# Mutating a nanobody against a Rhodococcus DUF3263 protein

The target is a DUF3263 domain-containing protein from an unclassified Rhodococcus.

Target sequence: MRNSTEDAMLLDFAAQWEPYGGPEASEIFLRFGIGRGEFRARVHRALIRTGAVDMDINVYRSLLRYATG

Starting nanobody, numbered sequentially along the chain: QVQLVESGGGSVQAGGSLRLSCAASGSTYSILSLGWFRQAPGKEREGVAALHVRDGDTYYADSVKGRFTVSLDNAKNTVYLQMNSLKPEDTALYYCAALAVPKTSPTPKLATVYWGQGTQVTVSA

All structures and binding changes here come from computer predictions, not measurements.

## Around the target's L30

The first mutant combines L32W and V113W. The binder's L32, in CDR1, has no lasting contact with the target, while V113, in CDR3, rests against the target's E27 and L30. The pair is predicted to bind far worse, and no reliable complex emerges. Tryptophan may be too bulky for the space valine fills, though L32W could also disturb its own loop.

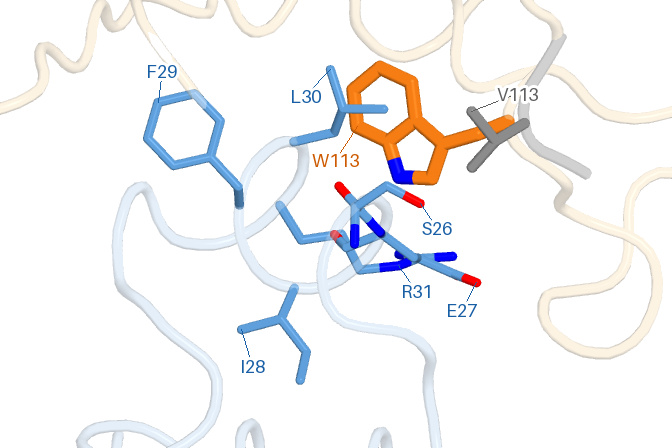
V113W overlaid on the earlier pose near target residues S26 to R31, with the old side chain gray, the new one orange and the target blue. Each close-up shows one of several predicted models, with close polar atoms joined by dashes; the text counts only contacts that most of the models share.

Back on the starting design, G35L and A97R replace two tiny residues, in CDR1 and CDR3, that just graze the target's L30. Predicted binding is far worse, with no convincing placement of the binder. Light contact need not mean spare room: either larger side chain could crowd L30, and arginine also brings a charge to a greasy spot.

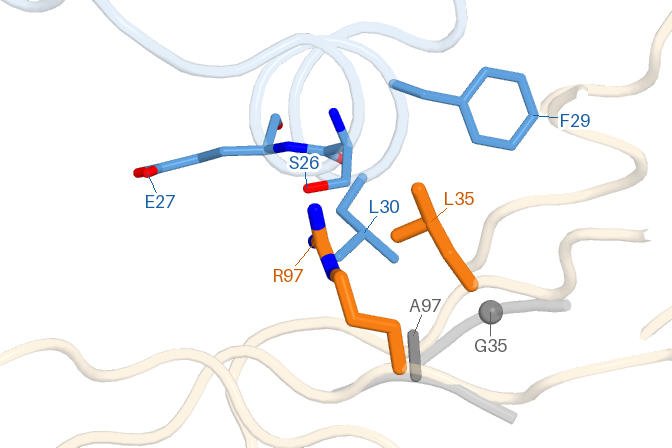
G35L and A97R overlaid on the earlier pose near the target's F29 and L30.

Next come A50I and K109D. A50, in CDR2, sits against the target's F29 and L30, and K109, in CDR3, brushes its Q16. This mutant is also predicted to bind far worse. The model cannot settle on a complex, and either crowding by the branched isoleucine or the charge reversal could be responsible.

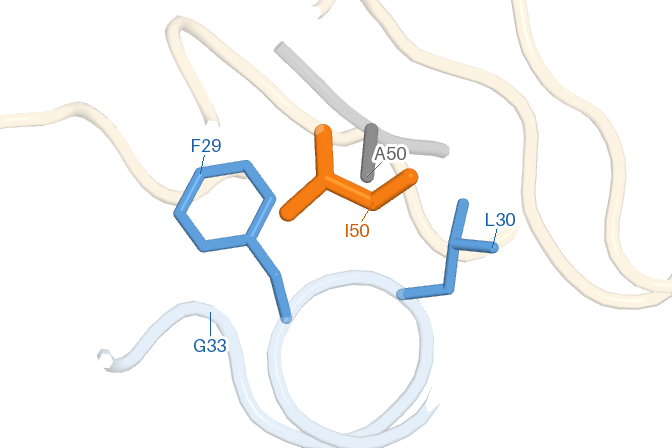
A50I beside the target's F29, L30 and G33.

## The rim and the center of the contact

Y59R changes a CDR2 tyrosine that lies against the target's F32 and G33. Predicted binding is about the same, so tyrosine stays. The arginine keeps the G33 contact and hydrogen bonds to the backbone of F32, which plausibly makes up for the lost ring.

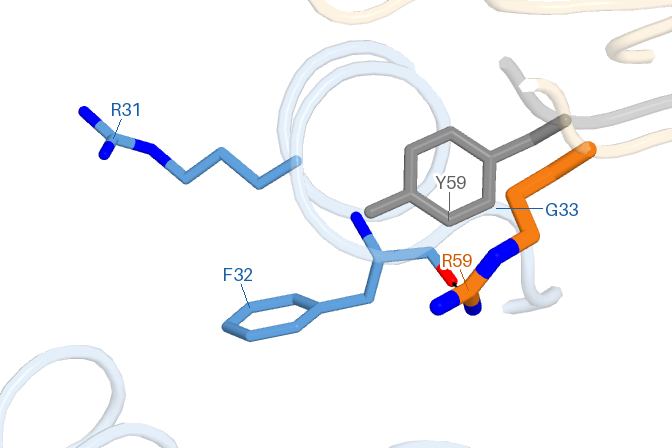
Y59R next to the target's R31, F32 and G33.

S33G is paired with A97V. The binder's S33, in CDR1, touches the target's L30 and hydrogen bonds to its backbone, while A97 only skims that leucine. The mutant is predicted to bind far worse and has no dependable pose. Glycine gives up the hydroxyl and may loosen the loop, while valine adds bulk near L30, and the two effects cannot be separated.

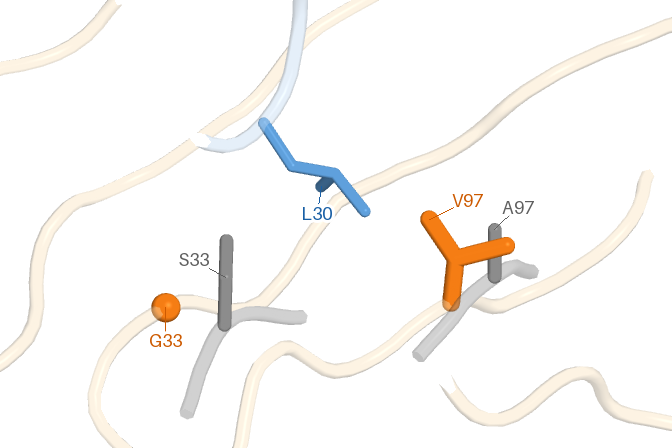
S33G and A97V with the target's L30.

P108D and K109R alter neighbors in CDR3. The proline lightly contacts the target's Q16 and R31, and the lysine just reaches Q16. Together they are predicted to bind better, making this the best design so far. D108 forms a salt bridge and a backbone hydrogen bond with R31, and R109 settles against Q16. Pairing an acid with the target's arginine is an attractive explanation, but neither mutation is tested alone.

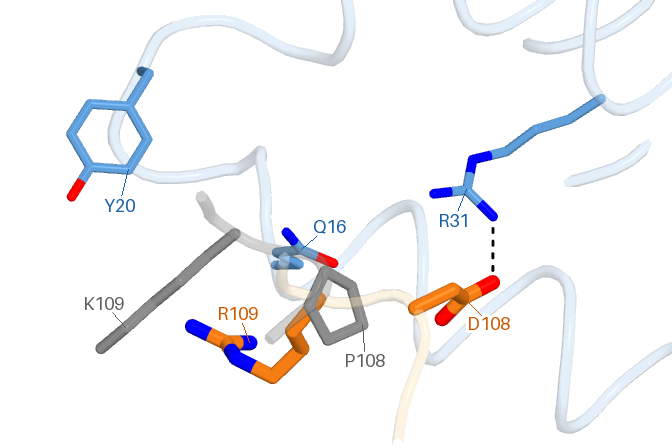
P108D and K109R near the target's Q16, Y20 and R31.

## The surface facing F29, L30 and their neighbors

With D108 and R109 carried forward, G35S and A50P change the glycine at the edge of the target's L30 and the alanine against F29 and L30. The prediction is far worse binding, without a credible complex. Proline lacks a backbone NH and could distort the strand, and even serine may be too large where glycine fits.

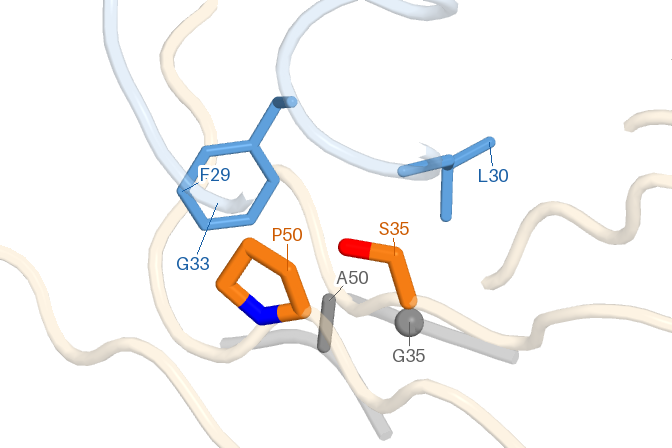
G35S and A50P overlaid on the earlier pose near the target's F29, L30 and G33.

S33E and Y59H replace the serine bonded to the target's L30 backbone and the tyrosine covering its F32 and G33. This mutant is predicted to bind worse. It also docks differently: E33 contacts the target's A25, S26 and F29 and hydrogen bonds to S26, while H59 moves over to S26 and E27. A long, charged glutamate may not fit where serine sat, although the histidine could contribute to the shift.

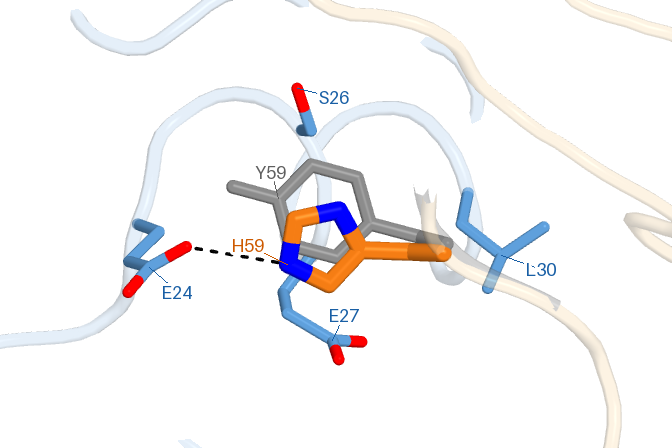
Y59H near the target's E24, S26, E27 and L30, with the old binder overlaid on the new pose.

A50I returns, now with L99Y. A50 meets the target's F29 and L30, and L99, in CDR3, lies across E27, L30 and R31. Binding is predicted to be far worse than for the best design so far, and the docking is unreliable. Both mutations add volume around L30, so either could keep the surfaces from closing.

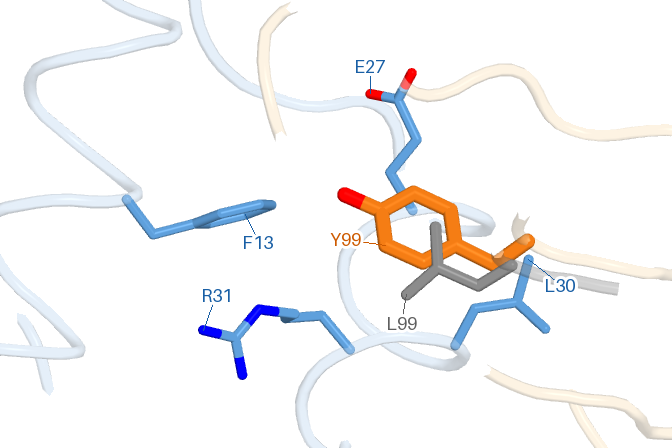
L99Y among the target's F13, E27, L30 and R31.

L99W changes only that leucine, with its contacts to the target's E27, L30 and R31. It too is predicted to bind far worse. No trustworthy pose remains, and this time one mutation is responsible. The likely reading is that position 99 has no room for a large aromatic ring.

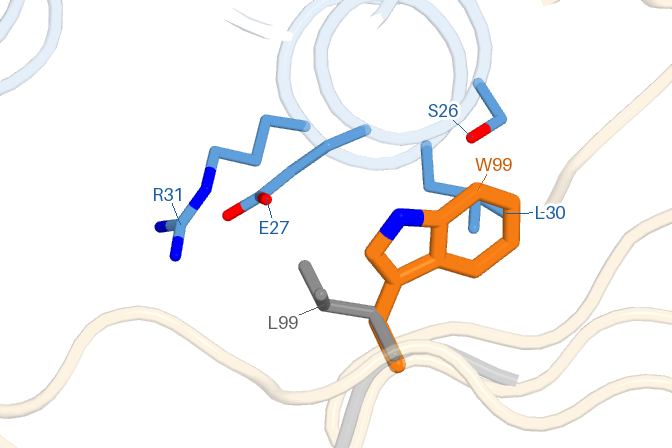
L99W overlaid on the earlier pose near the target's E27, L30 and R31.

## CDR2 and the surrounding loops

D57I swaps a CDR2 aspartate that makes no consistent contact with the target for a hydrophobic residue. The mutant is predicted to bind better and becomes the best design so far, so I57 joins D108 and R109. The isoleucine makes no consistent contact either, leaving the gain unexplained by the interface. An effect on loop shape or overall charge is possible.

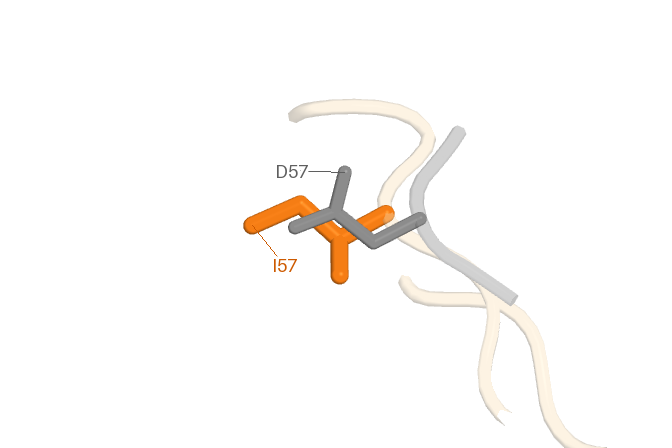
D57I, with no target residue close enough to draw.

A50M puts a long, flexible side chain in place of the alanine against the target's F29 and L30. Predicted binding falls far below the best design so far, and the model finds no stable arrangement. Methionine adapts well to irregular pockets, so this single mutation suggests there is very little space here.

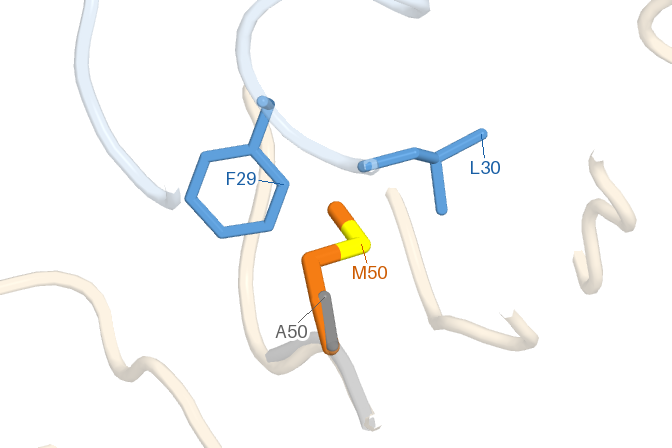
A50M overlaid on the earlier pose near the target's F29 and L30.

Y29S and H52L come together. The binder's Y29, in CDR1, stays clear of the target, while H52, in CDR2, hydrogen bonds to the backbone of the target's L30 and R31. Predicted binding is essentially unchanged, and neither mutation is kept. S29 remains out of contact, and L52 leans on R31, perhaps offsetting the lost hydrogen bonds.

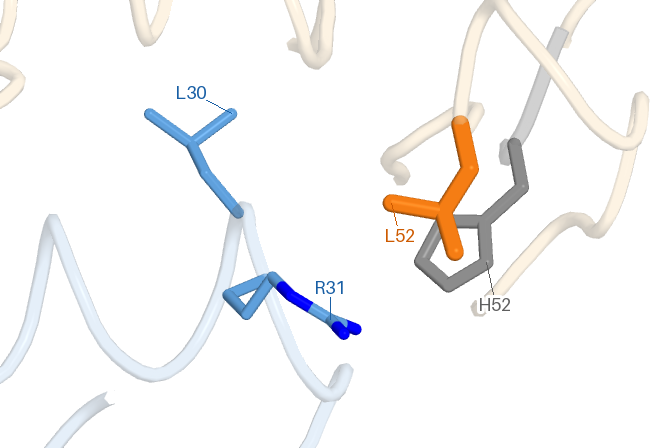
H52L beside the target's L30 and R31.

Y59R is tried again, this time with V113I. The tyrosine contacts the target's F32 and G33, and the valine its E27 and L30. The combination is predicted to bind worse. I113 additionally reaches S26, but R59 touches only G33, without its earlier hydrogen bond, and the binder's A50 loses contact with L30. Since Y59R was neutral in an earlier background, the larger isoleucine is the main suspect and may nudge the surfaces apart.

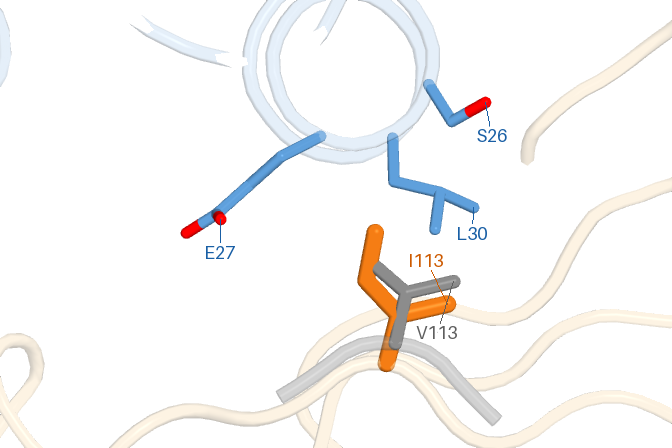
V113I against the target's S26, E27 and L30.

A50L and A98L enlarge the alanine facing the target's F29 and L30 and a CDR3 alanine that grazes L30. The mutant is predicted to bind far worse, with no well-defined complex. The role of A98L is unresolved, but every replacement of A50 has accompanied a large predicted loss, consistent with a tight fit.

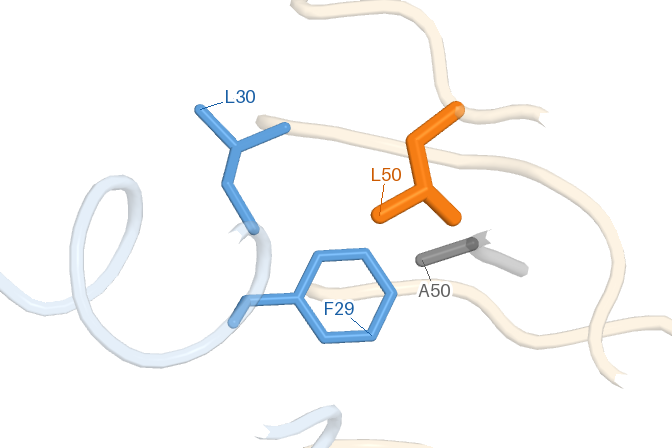
A50L beside the target's F29 and L30.

## CDR3 and the target's E27, R31 and Q16

S33N and L99S change the serine bonded to the target's L30 backbone and the leucine spanning E27, L30 and R31. This mutant is predicted to bind better and takes over as the best design so far. N33 still touches L30, though without the hydrogen bond. S99 hydrogen bonds to E27, and the binder's H52 now also rests against R31. A small hydroxyl may suit the charged surroundings better than leucine does, but the credit belongs to the pair.

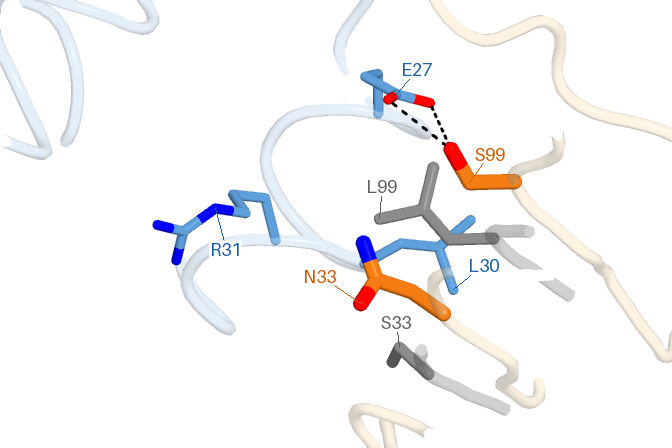
S33N and L99S near the target's E27, L30 and R31.

On that design, H52L and S99L remove the histidine that touches the target's R31 and bonds to the L30 and R31 backbone, along with the serine bonded to E27. Predicted binding is worse, so both original residues stay. L52 only skims L30 and R31, L99 lies against E27 and R31, and the binder's L110 loses its contacts with the target's Q16, W17 and Y20.

Some contacts return or appear without making up the difference: N33 bonds to the L30 backbone, D108 forms a salt bridge with R31, and R109 makes a backbone hydrogen bond with Q16. H52L was tolerated earlier alongside Y29S, which tentatively points to the loss of S99.

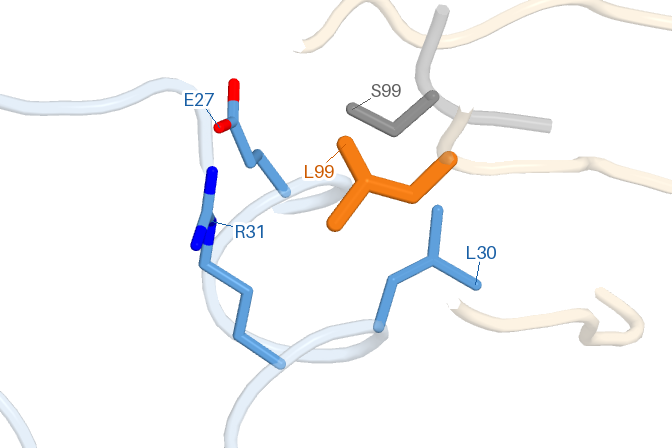
S99L near the target's E27, L30 and R31.

L110D replaces the CDR3 leucine nestled against the target's Q16, W17 and Y20. This single mutation is predicted to bind far worse. The aspartate makes no lasting contact with the target, probably because a short, charged side chain prefers water to the aromatic surface that leucine covers.

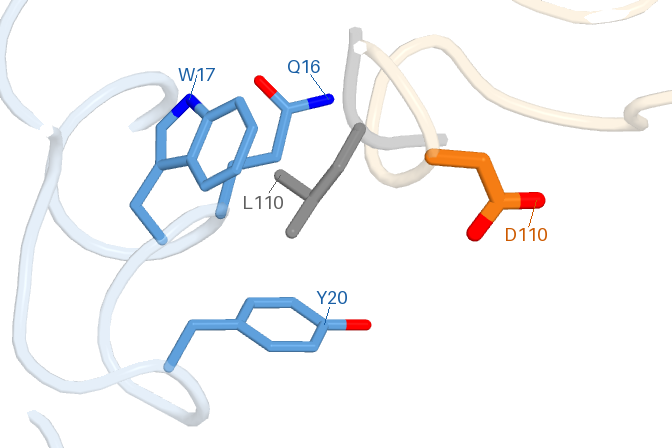
L110D near the target's Q16, W17 and Y20.

K103S shortens a CDR3 lysine that has no regular contact with the target. Predicted binding stays about level, and lysine is retained. The serine makes no contact either, as expected for a position away from the interface.

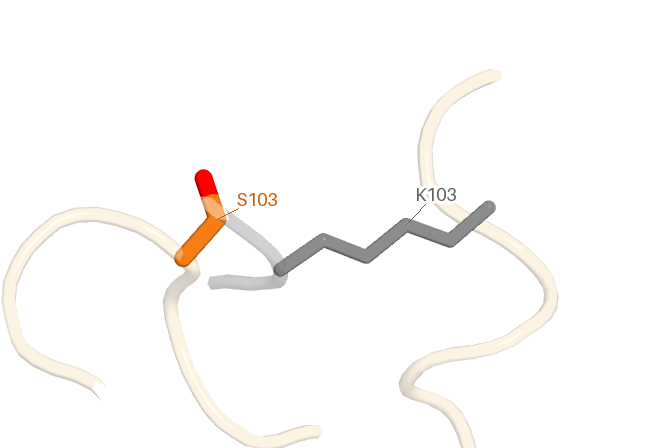
K103S, with no target residue near enough to show.

## The interface as a whole

The best design overall carries S33N, D57I, L99S, P108D and K109R. It is predicted to bind far better than the starting nanobody, and its interface is modelled with confidence.

Final sequence: QVQLVESGGGSVQAGGSLRLSCAASGSTYSILNLGWFRQAPGKEREGVAALHVRDGITYYADSVKGRFTVSLDNAKNTVYLQMNSLKPEDTALYYCAASAVPKTSPTDRLATVYWGQGTQVTVSA

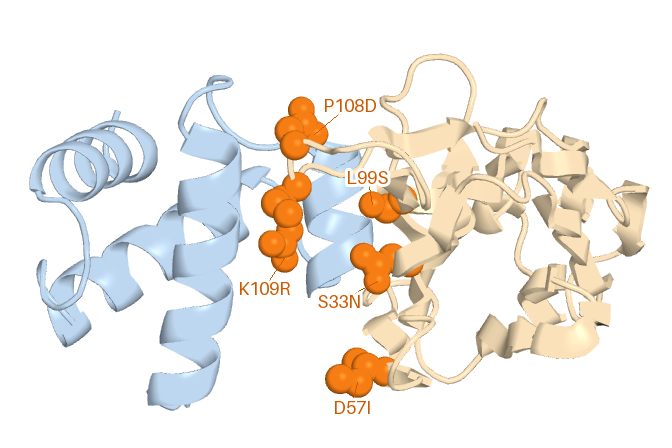
The final complex, with the target pale blue, the binder pale orange and the mutated side chains as orange spheres.

The predictions favor a close fit around the target's L30, supplied by the binder's N33, F37, A50 and V113. Framework residues F37 and W115 also contact the target's S26, though neither was varied. A50 appears to need its small size, and V113 is best left as valine. G35, A97 and A98 are safest kept small too, although they were only changed in pairs.

Along the edge, the favored design has S99 hydrogen bonding to the target's E27, H52 bonding to the L30 and R31 backbone, and Y59 covering F32 and G33. Positions 52 and 59 show some tolerance for alternatives. A hydrophobic L110 against the target's Q16, W17 and Y20 provides a second anchor. I57 and the D108/R109 pair come with predicted gains, though none is a steady contact in the final model.

Above all, the predictions argue against added bulk around the target's L30, large aromatic rings at binder position 99, and an acidic residue at position 110.